# Nanobody mutations against methyltransferase type 11

Target, methyltransferase type 11 (possibly a single domain): MIFKTSSKYNLASNLYDFMERGIEAKLFSKLREKVIPLAAGTVLEIGVGTGKNLQYYNQSVKVSAIDFSKGMLEKADKKLKQLNRQNIELILMDAQNLKFENNQFDSITAAFVFCTVPDPVKGLKETYRVLKPGGKAFFIEHMLTDNYFINSILFMMNIFSKIFLGTSMIRKTENNIKAAGFKVTSSERYHYGIVRVIVAEKSIK

Starting nanobody: QVQLVESGGALVQPGGSLRLSCAASGFTLRNYRVRWYRQAPGKEREWVAGMNLALDRASYEDSVKGRFTISRDDARNTVYLQMNSLKPEDTAVYYCNVMRGREYWGQGTQVTVSS

Backbone model:
Amino acid sequence: MIFKTSSKYNLASNLYDFMERGIEAKLFSKLREKVIPLAAGTVLEIGVGTGKNLQYYNQSVKVSAIDFSKGMLEKADKKLKQLNRQNIELILMDAQNLKFENNQFDSITAAFVFCTVPDPVKGLKETYRVLKPGGKAFFIEHMLTDNYFINSILFMMNIFSKIFLGTSMIRKTENNIKAAGFKVTSSERYHYGIVRVIVAEKSIK
Amino acid sequence: QVQLVESGGALVQPGGSLRLSCAASGFTLRNYRVRWYRQAPGKEREWVAGMNLALDRASYEDSVKGRFTISRDDARNTVYLQMNSLKPEDTAVYYCNVMRGREYWGQGTQVTVSS
Repeated sequence: MIFKTSSKYNLASNLYDFMERGIEAKLFSKLREKVIPLAAGTVLEIGVGTGKNLQYYNQSVKVSAIDFSKGMLEKADKKLKQLNRQNIELILMDAQNLKFENNQFDSITAAFVFCTVPDPVKGLKETYRVLKPGGKAFFIEHMLTDNYFINSILFMMNIFSKIFLGTSMIRKTENNIKAAGFKVTSSERYHYGIVRVIVAEKSIK
Repeated sequence: QVQLVESGGALVQPGGSLRLSCAASGFTLRNYRVRWYRQAPGKEREWVAGMNLALDRASYEDSVKGRFTISRDDARNTVYLQMNSLKPEDTAVYYCNVMRGREYWGQGTQVTVSS
């Protein structure tokens, strides 16, 4: 056998961590910049988190951005102050029980929300309810596992992960979106199949 | 029937104080941001102050910092604007505003600062 020292494994792990941070920053930032400006009119953002999408909204839209975590909203509020935006509101709210009327929003954005919850269909049905007929929802979903070591290997073996993990996770998410009543109009892969952007709409009739 | 109602506007002398109220009905203010705007005659409506009630955090336009203070009464579902050291340039109709999927505005309350 021609290999194995602990120092080689430590170096490889550090290299994987470095590459993963760089790829994630470039991948997610570019997708947000591409997708978030597509939201028009009155917008609902579900799961605002630390506010990574906020800078990409057009100044002409009105955004209601929700999260159930007060701590996340505090971080998003700091970012909102730095952006000096008056067109964006931060609201403490549970996505599974939206305190909005039916058919209120022209567009909805959700990044990395519904792929991580145990019962996403309940939140997706609420999302469908508040979207106007003819309105569009933009979902950004990742296909990474919970295992950090497996994720590092998947970056190095990019083709293999696209075939096995990306397809399975994407089909479950799309099925949940359809089960909530949406019509999926686009489902596109980005950056080695790690991330998928799903565009769905509420039929006019 | 979401409604915002402002009150407390009056005529006061320069240097005086006044407290405005914004009472909400049809929803609970506690999780939202409440904003105060004002509009002087012949001028555009301008932002004065705001408070995100979920975060208990207020912010103020520079010309009113240190003179105006937002406070809240969650039991009455009401937000207050305490205005101290009033100046003639504070004369305006004052509006409260909440964005809850769409914008809601009160009808406004007149504040006049004149000797």

The site spans target strands, including K62, S64 and I88 to L92, a helix bearing K70, L73, E74, D77 and K81, and loops containing Q86 and Q104. Residues are numbered sequentially along each chain, not by an antibody scheme. All structures and outcomes are computed predictions, not laboratory measurements. Mutations are always in the nanobody, and each variant is compared with its parent, the best design so far.

Variant 1. R33Y, A54G, L55G and M99L alter all three binding loops. R33 rests on target E89, M99 on target K62 and E89, and L55 on the helix, while A54 grazes target K70 and L92. The variant ranks far worse. It has no reliable pose; the glycines may cost packing and loosen CDR2.

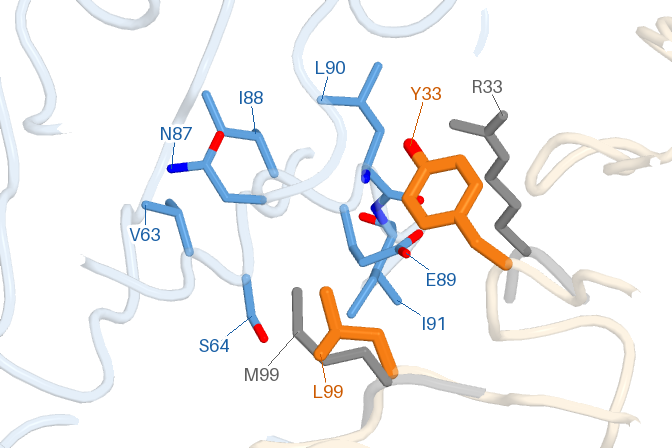
M99L and R33Y overlaid on the parent's pose near target I88 and E89, with old side chains gray, new ones orange and target residues blue. Only one of the repeated predictions is pictured each time, with dashes for its possible hydrogen bonds; the text follows the consensus of the predictions, so the two can differ.

Variant 2. N31H, R35F, N52Y and L55F introduce rings. N31 touches target L92 and L55 the helix; R35 pairs with target E89, and R35 and N52 hydrogen-bond to the target backbone at Q86 and L90, respectively. Predicted affinity falls sharply. No convincing complex emerges, perhaps because bulky rings cannot reproduce those polar contacts.

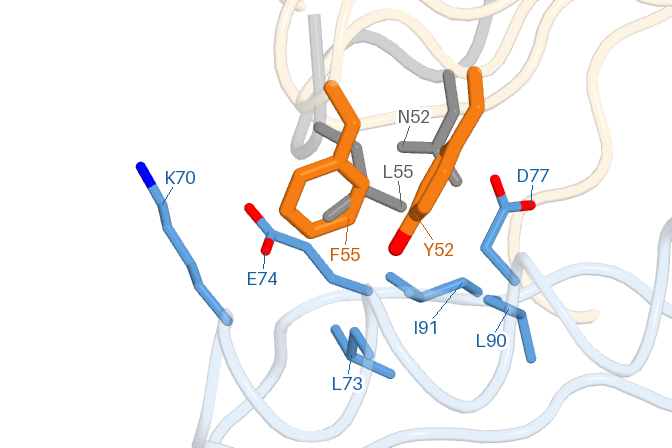
L55F and N52Y beside target L73, D77 and L90.

Variant 3. N52D and M99L change the asparagine bonded to the target L90 backbone and the methionine against target K62 and E89. The predicted loss is large, and the pose is uncertain. Aspartate lacks asparagine's side-chain hydrogen-bond donor, which may matter, but the branched leucine could also be responsible.

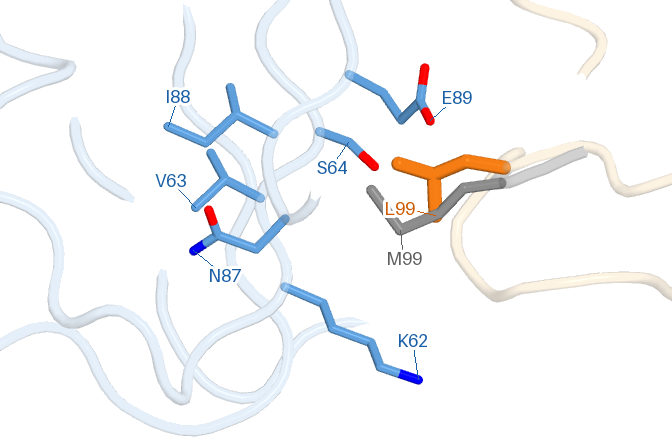
M99L overlaid on the parent's pose near target K62 and E89.

Variant 4. R33D reverses the charge of a residue lying against target E89. The variant ranks better and becomes the parent. D33 hydrogen-bonds to the target L90 backbone; M99 gains packing against target I88 and a backbone bond to E89, and binder E103 settles against target K62. The shorter side chain may permit a closer fit that outweighs repulsion from E89.

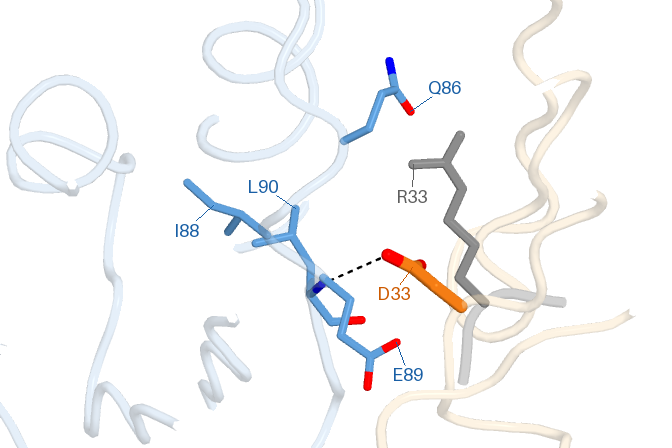
R33D beside target I88, E89 and L90.

Variant 5. G101P and E103A alter CDR3, where G101 lightly brushes target residues including S64 and Q104, and E103 forms a salt bridge with target K62. Predicted affinity is much lower, with no dependable pose. Alanine cannot keep the charge pair, and proline may distort the loop.

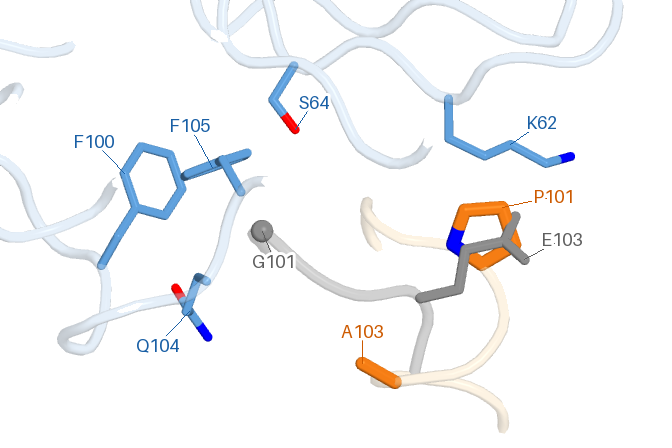
G101P and E103A overlaid on the parent's pose near target K62, S64 and Q104.

Variant 6. R35K and A54T replace an arginine now bonded to the target I88 backbone and an alanine against target L92. The result is a large predicted loss. K35 bonds to the target Q86 backbone instead, while T54 keeps L92 and adds a backbone bond to target K70. Binder D33, M99 and R100 all lose contacts, suggesting that either mutation may shift the fit.

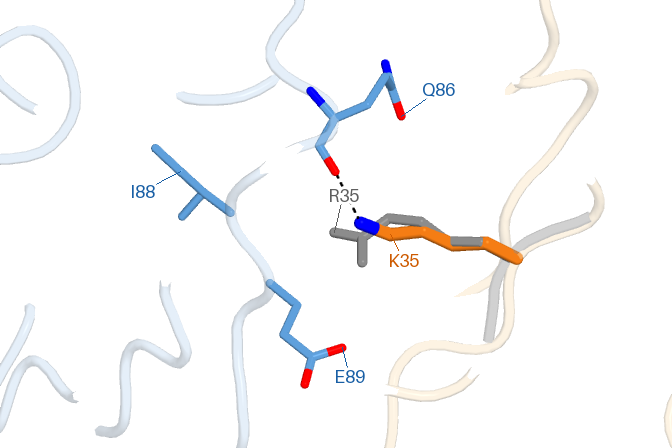
R35K beside target Q86, I88 and E89.

Variant 7. L55I, R57T, S59H and R100L come together. L55 lies on the helix, R57 forms salt bridges with target E74 and D77, S59 has no lasting contact, and R100 bonds to target K99 and Q104. Predicted affinity rises, and all four carry forward. I55 stays on the helix, H59 bonds to target D77 and leans on K81, and the L100 backbone bonds to target E89 and Q104. These contacts may outweigh the lost salt bridges and D33's lost bond to target L90, though no mutation can be credited alone.

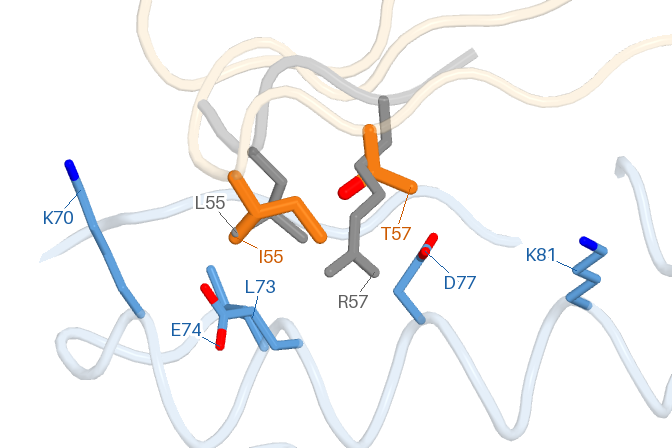
L55I and R57T beside target L73, E74 and D77.

Variant 8. I55V trims a side chain resting on target L73, E74 and D77. Predicted affinity is about the same, so the parent keeps I55. Valine reaches the same residues, while T57 gains a bond to target D77 and H59 loses its packing there. Isoleucine's extra carbon seems dispensable.

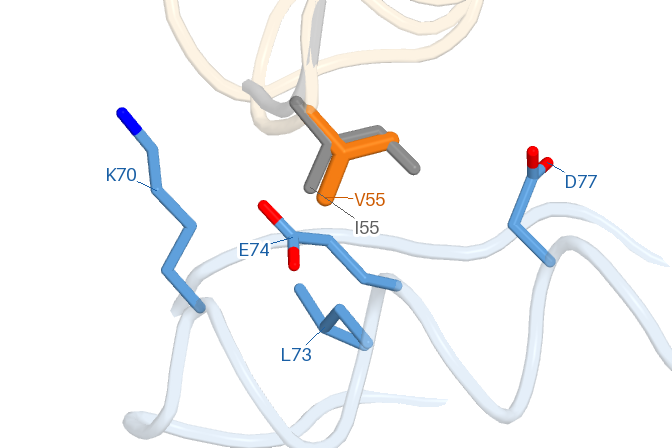
I55V beside target L73, E74 and D77.

Variant 9. N31W and I55W enlarge two contact residues. N31 touches target L92 and bonds to it backbone to backbone; I55 sits on the helix. The variant ranks far worse and cannot be placed reliably. Tryptophan may be too large at one or both positions.

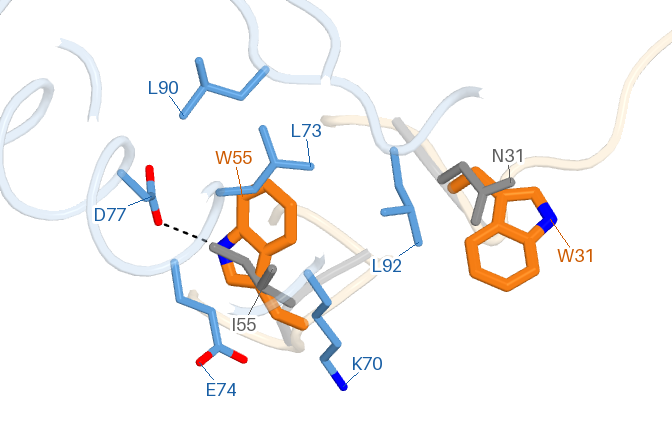
I55W and N31W with target L73, E74 and L92.

Variant 10. D33E, R35I, I55V and G101N are combined. D33 skims target I88 to L90, R35 bonds to the target Q86 and I88 backbone, I55 meets the helix, and the G101 backbone bonds to target S64, E89 and Q104. Predicted affinity falls steeply, leaving no trustworthy pose. Since I55V alone is neutral, the other mutations are likelier causes; isoleucine, for one, cannot make arginine's side-chain bonds.

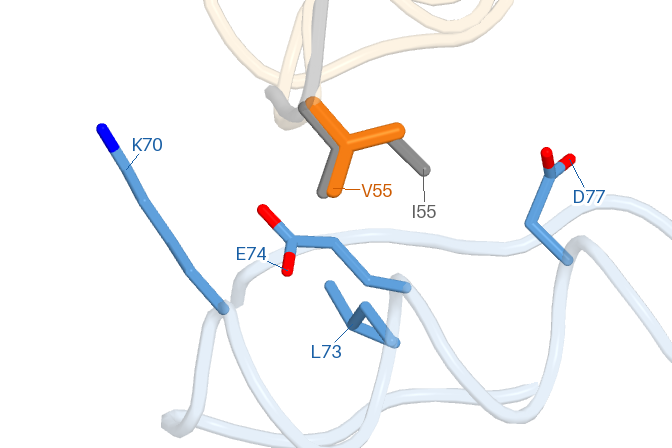
I55V overlaid on the parent's pose near target L73, E74 and D77.

Variant 11. N31K, D33S, R35P and R102K change the CDR1 residues facing target Q86 to L92 and an arginine paired with target E101. A large predicted loss follows. K31 keeps the backbone bond to target L92 but not the packing, and S33 touches target E89. P35 makes no lasting contact and K102 loses the salt bridge; the missing R35 bonds are a plausible cause.

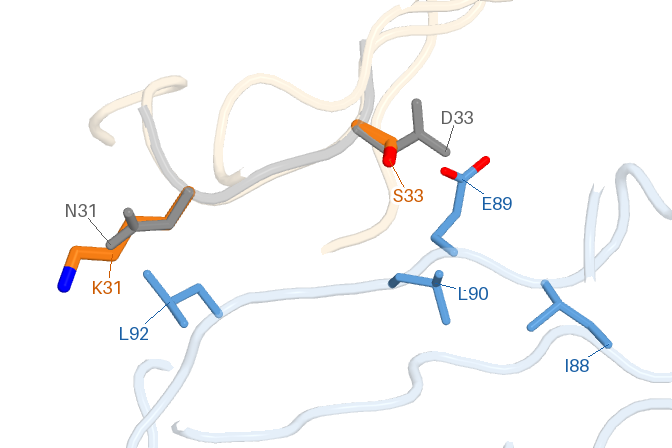
N31K and D33S beside target E89 and L92.

Variant 12. The mutations are Y32W, D33T, T57V and R102H. Y32 lies on target I91, D33 and T57 make only glancing contacts, and R102 pairs with target E101. This variant ranks far worse. W32 extends to target M93 and F100, T33 engages target E89, and H102 meets target Q104. However, N31 releases target L92 and L100 loses its bond to target E89, so the new contacts may come at the expense of backbone alignment.

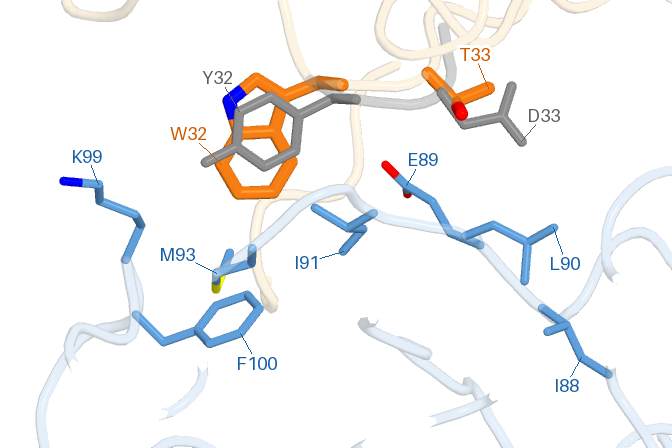
Y32W and D33T beside target E89, I91, M93 and F100.

Variant 13. Y32N, T57Y, L100K and E103R affect residues that respectively touch target I91, graze D77, bond to E89 and Q104, and pair with K62. Predicted affinity is far lower. No clear pose results, and placing arginine opposite target K62 plausibly turns attraction into repulsion.

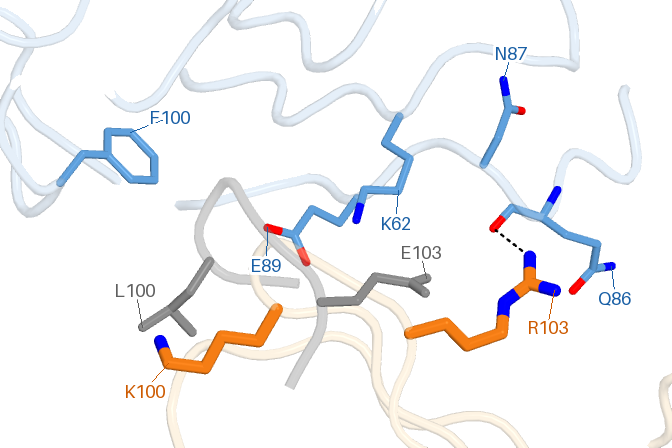
L100K and E103R with target K62, E89 and F100.

Variant 14. Y32I and R102G replace the ring on target I91 and the arginine paired with target E101. The result is a predicted gain, and this becomes the parent. I32 still rests on I91, while G102 gives up the salt bridge and only brushes target K62 and Q104. The contacts do not explain the improvement.

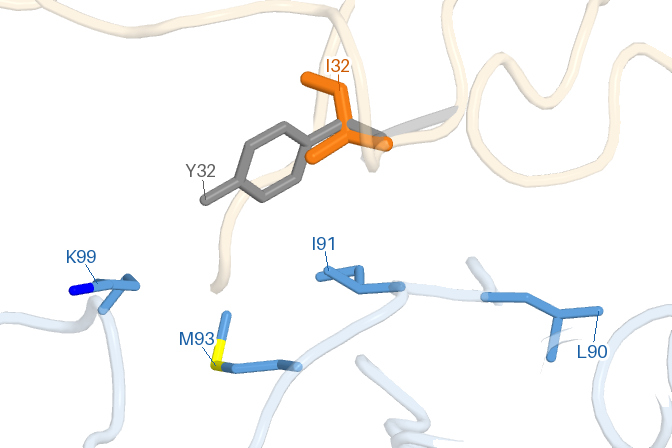
Y32I beside target I91 and M93.

Variant 15. R35L replaces the arginine bonded to the target Q86 and I88 backbone. Predicted affinity falls sharply. Leucine scarcely reaches Q86 and binder A54 leaves target L92, although T57 gains a bond to target D77. This isolated mutation suggests that arginine's reach and hydrogen-bond donors anchor the interface.

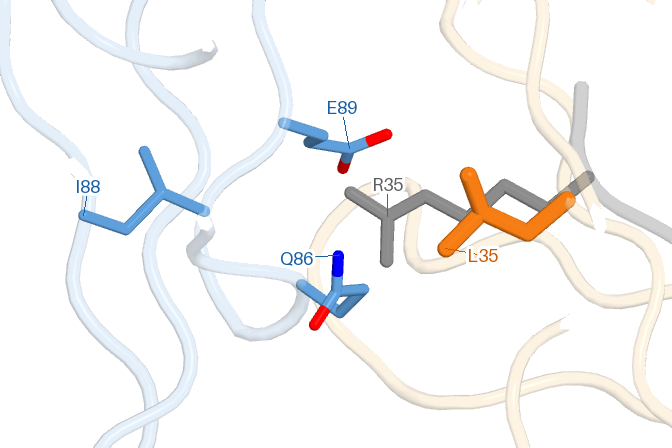
R35L beside target Q86, I88 and E89.

Variant 16. A54L and G101M enlarge the alanine against target L92 and the glycine whose backbone bonds to target S64, E89 and Q104. The variant ranks far worse and has no credible pose. One or both positions probably lack room for a large side chain.

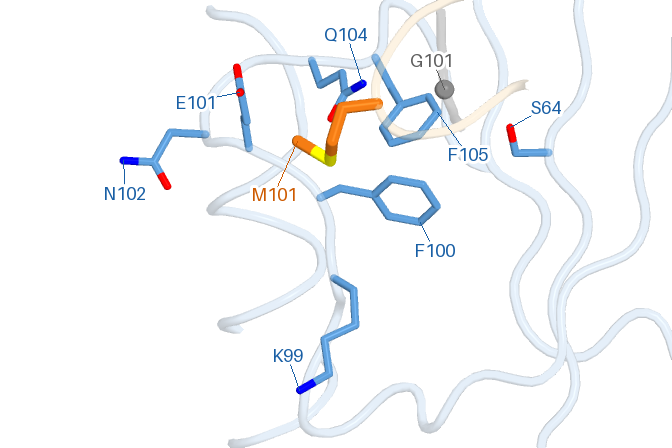
G101M overlaid on the parent's pose near target S64, F100, Q104 and F105.

The best design is variant 14, which ranks far better than the start and carries Y32I, R33D, L55I, R57T, S59H, R100L and R102G.

Final sequence: QVQLVESGGALVQPGGSLRLSCAASGFTLRNIDVRWYRQAPGKEREWVAGMNLAIDTAHYEDSVKGRFTISRDDARNTVYLQMNSLKPEDTAVYYCNVMLGGEYWGQGTQVTVSS

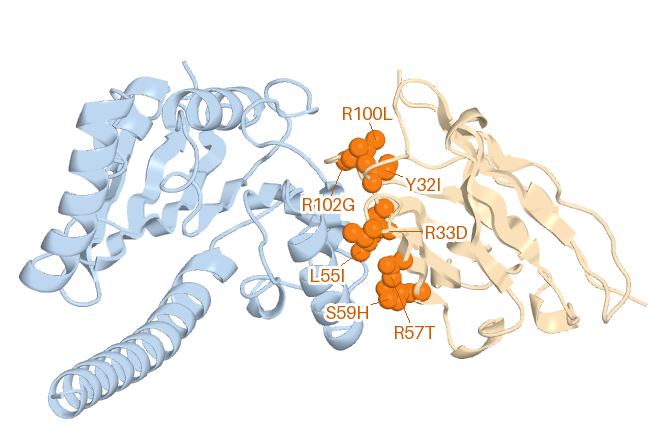
The final complex, with the target pale blue, the nanobody pale orange and side chains that differ from the start as orange spheres.

The predictions favor a binder that hydrogen-bonds along the target backbone: R35 to Q86 and I88, N52 to L90, and the N31 backbone to L92. Arginine at 35 has the clearest support, since every variant replacing it ranks far worse. In CDR3, the favored arrangement has M99 against target K62, N87 and E89, the L100 and G101 backbone bonded to target E89 and Q104, and acidic E103 opposite target K62. Framework W47 adds contact with target Q86.

Aspartate is favored over arginine at binder position 33, and isoleucine or valine at 55 suits the helix. I32 on target I91 and H59 on target D77 and K81 belong to the best design, though neither is tested alone. The predictions argue against bulky residues at 31, 52, 54, 55 and 101 and against removing the acid at 103, with the caution that this evidence comes from combined mutations.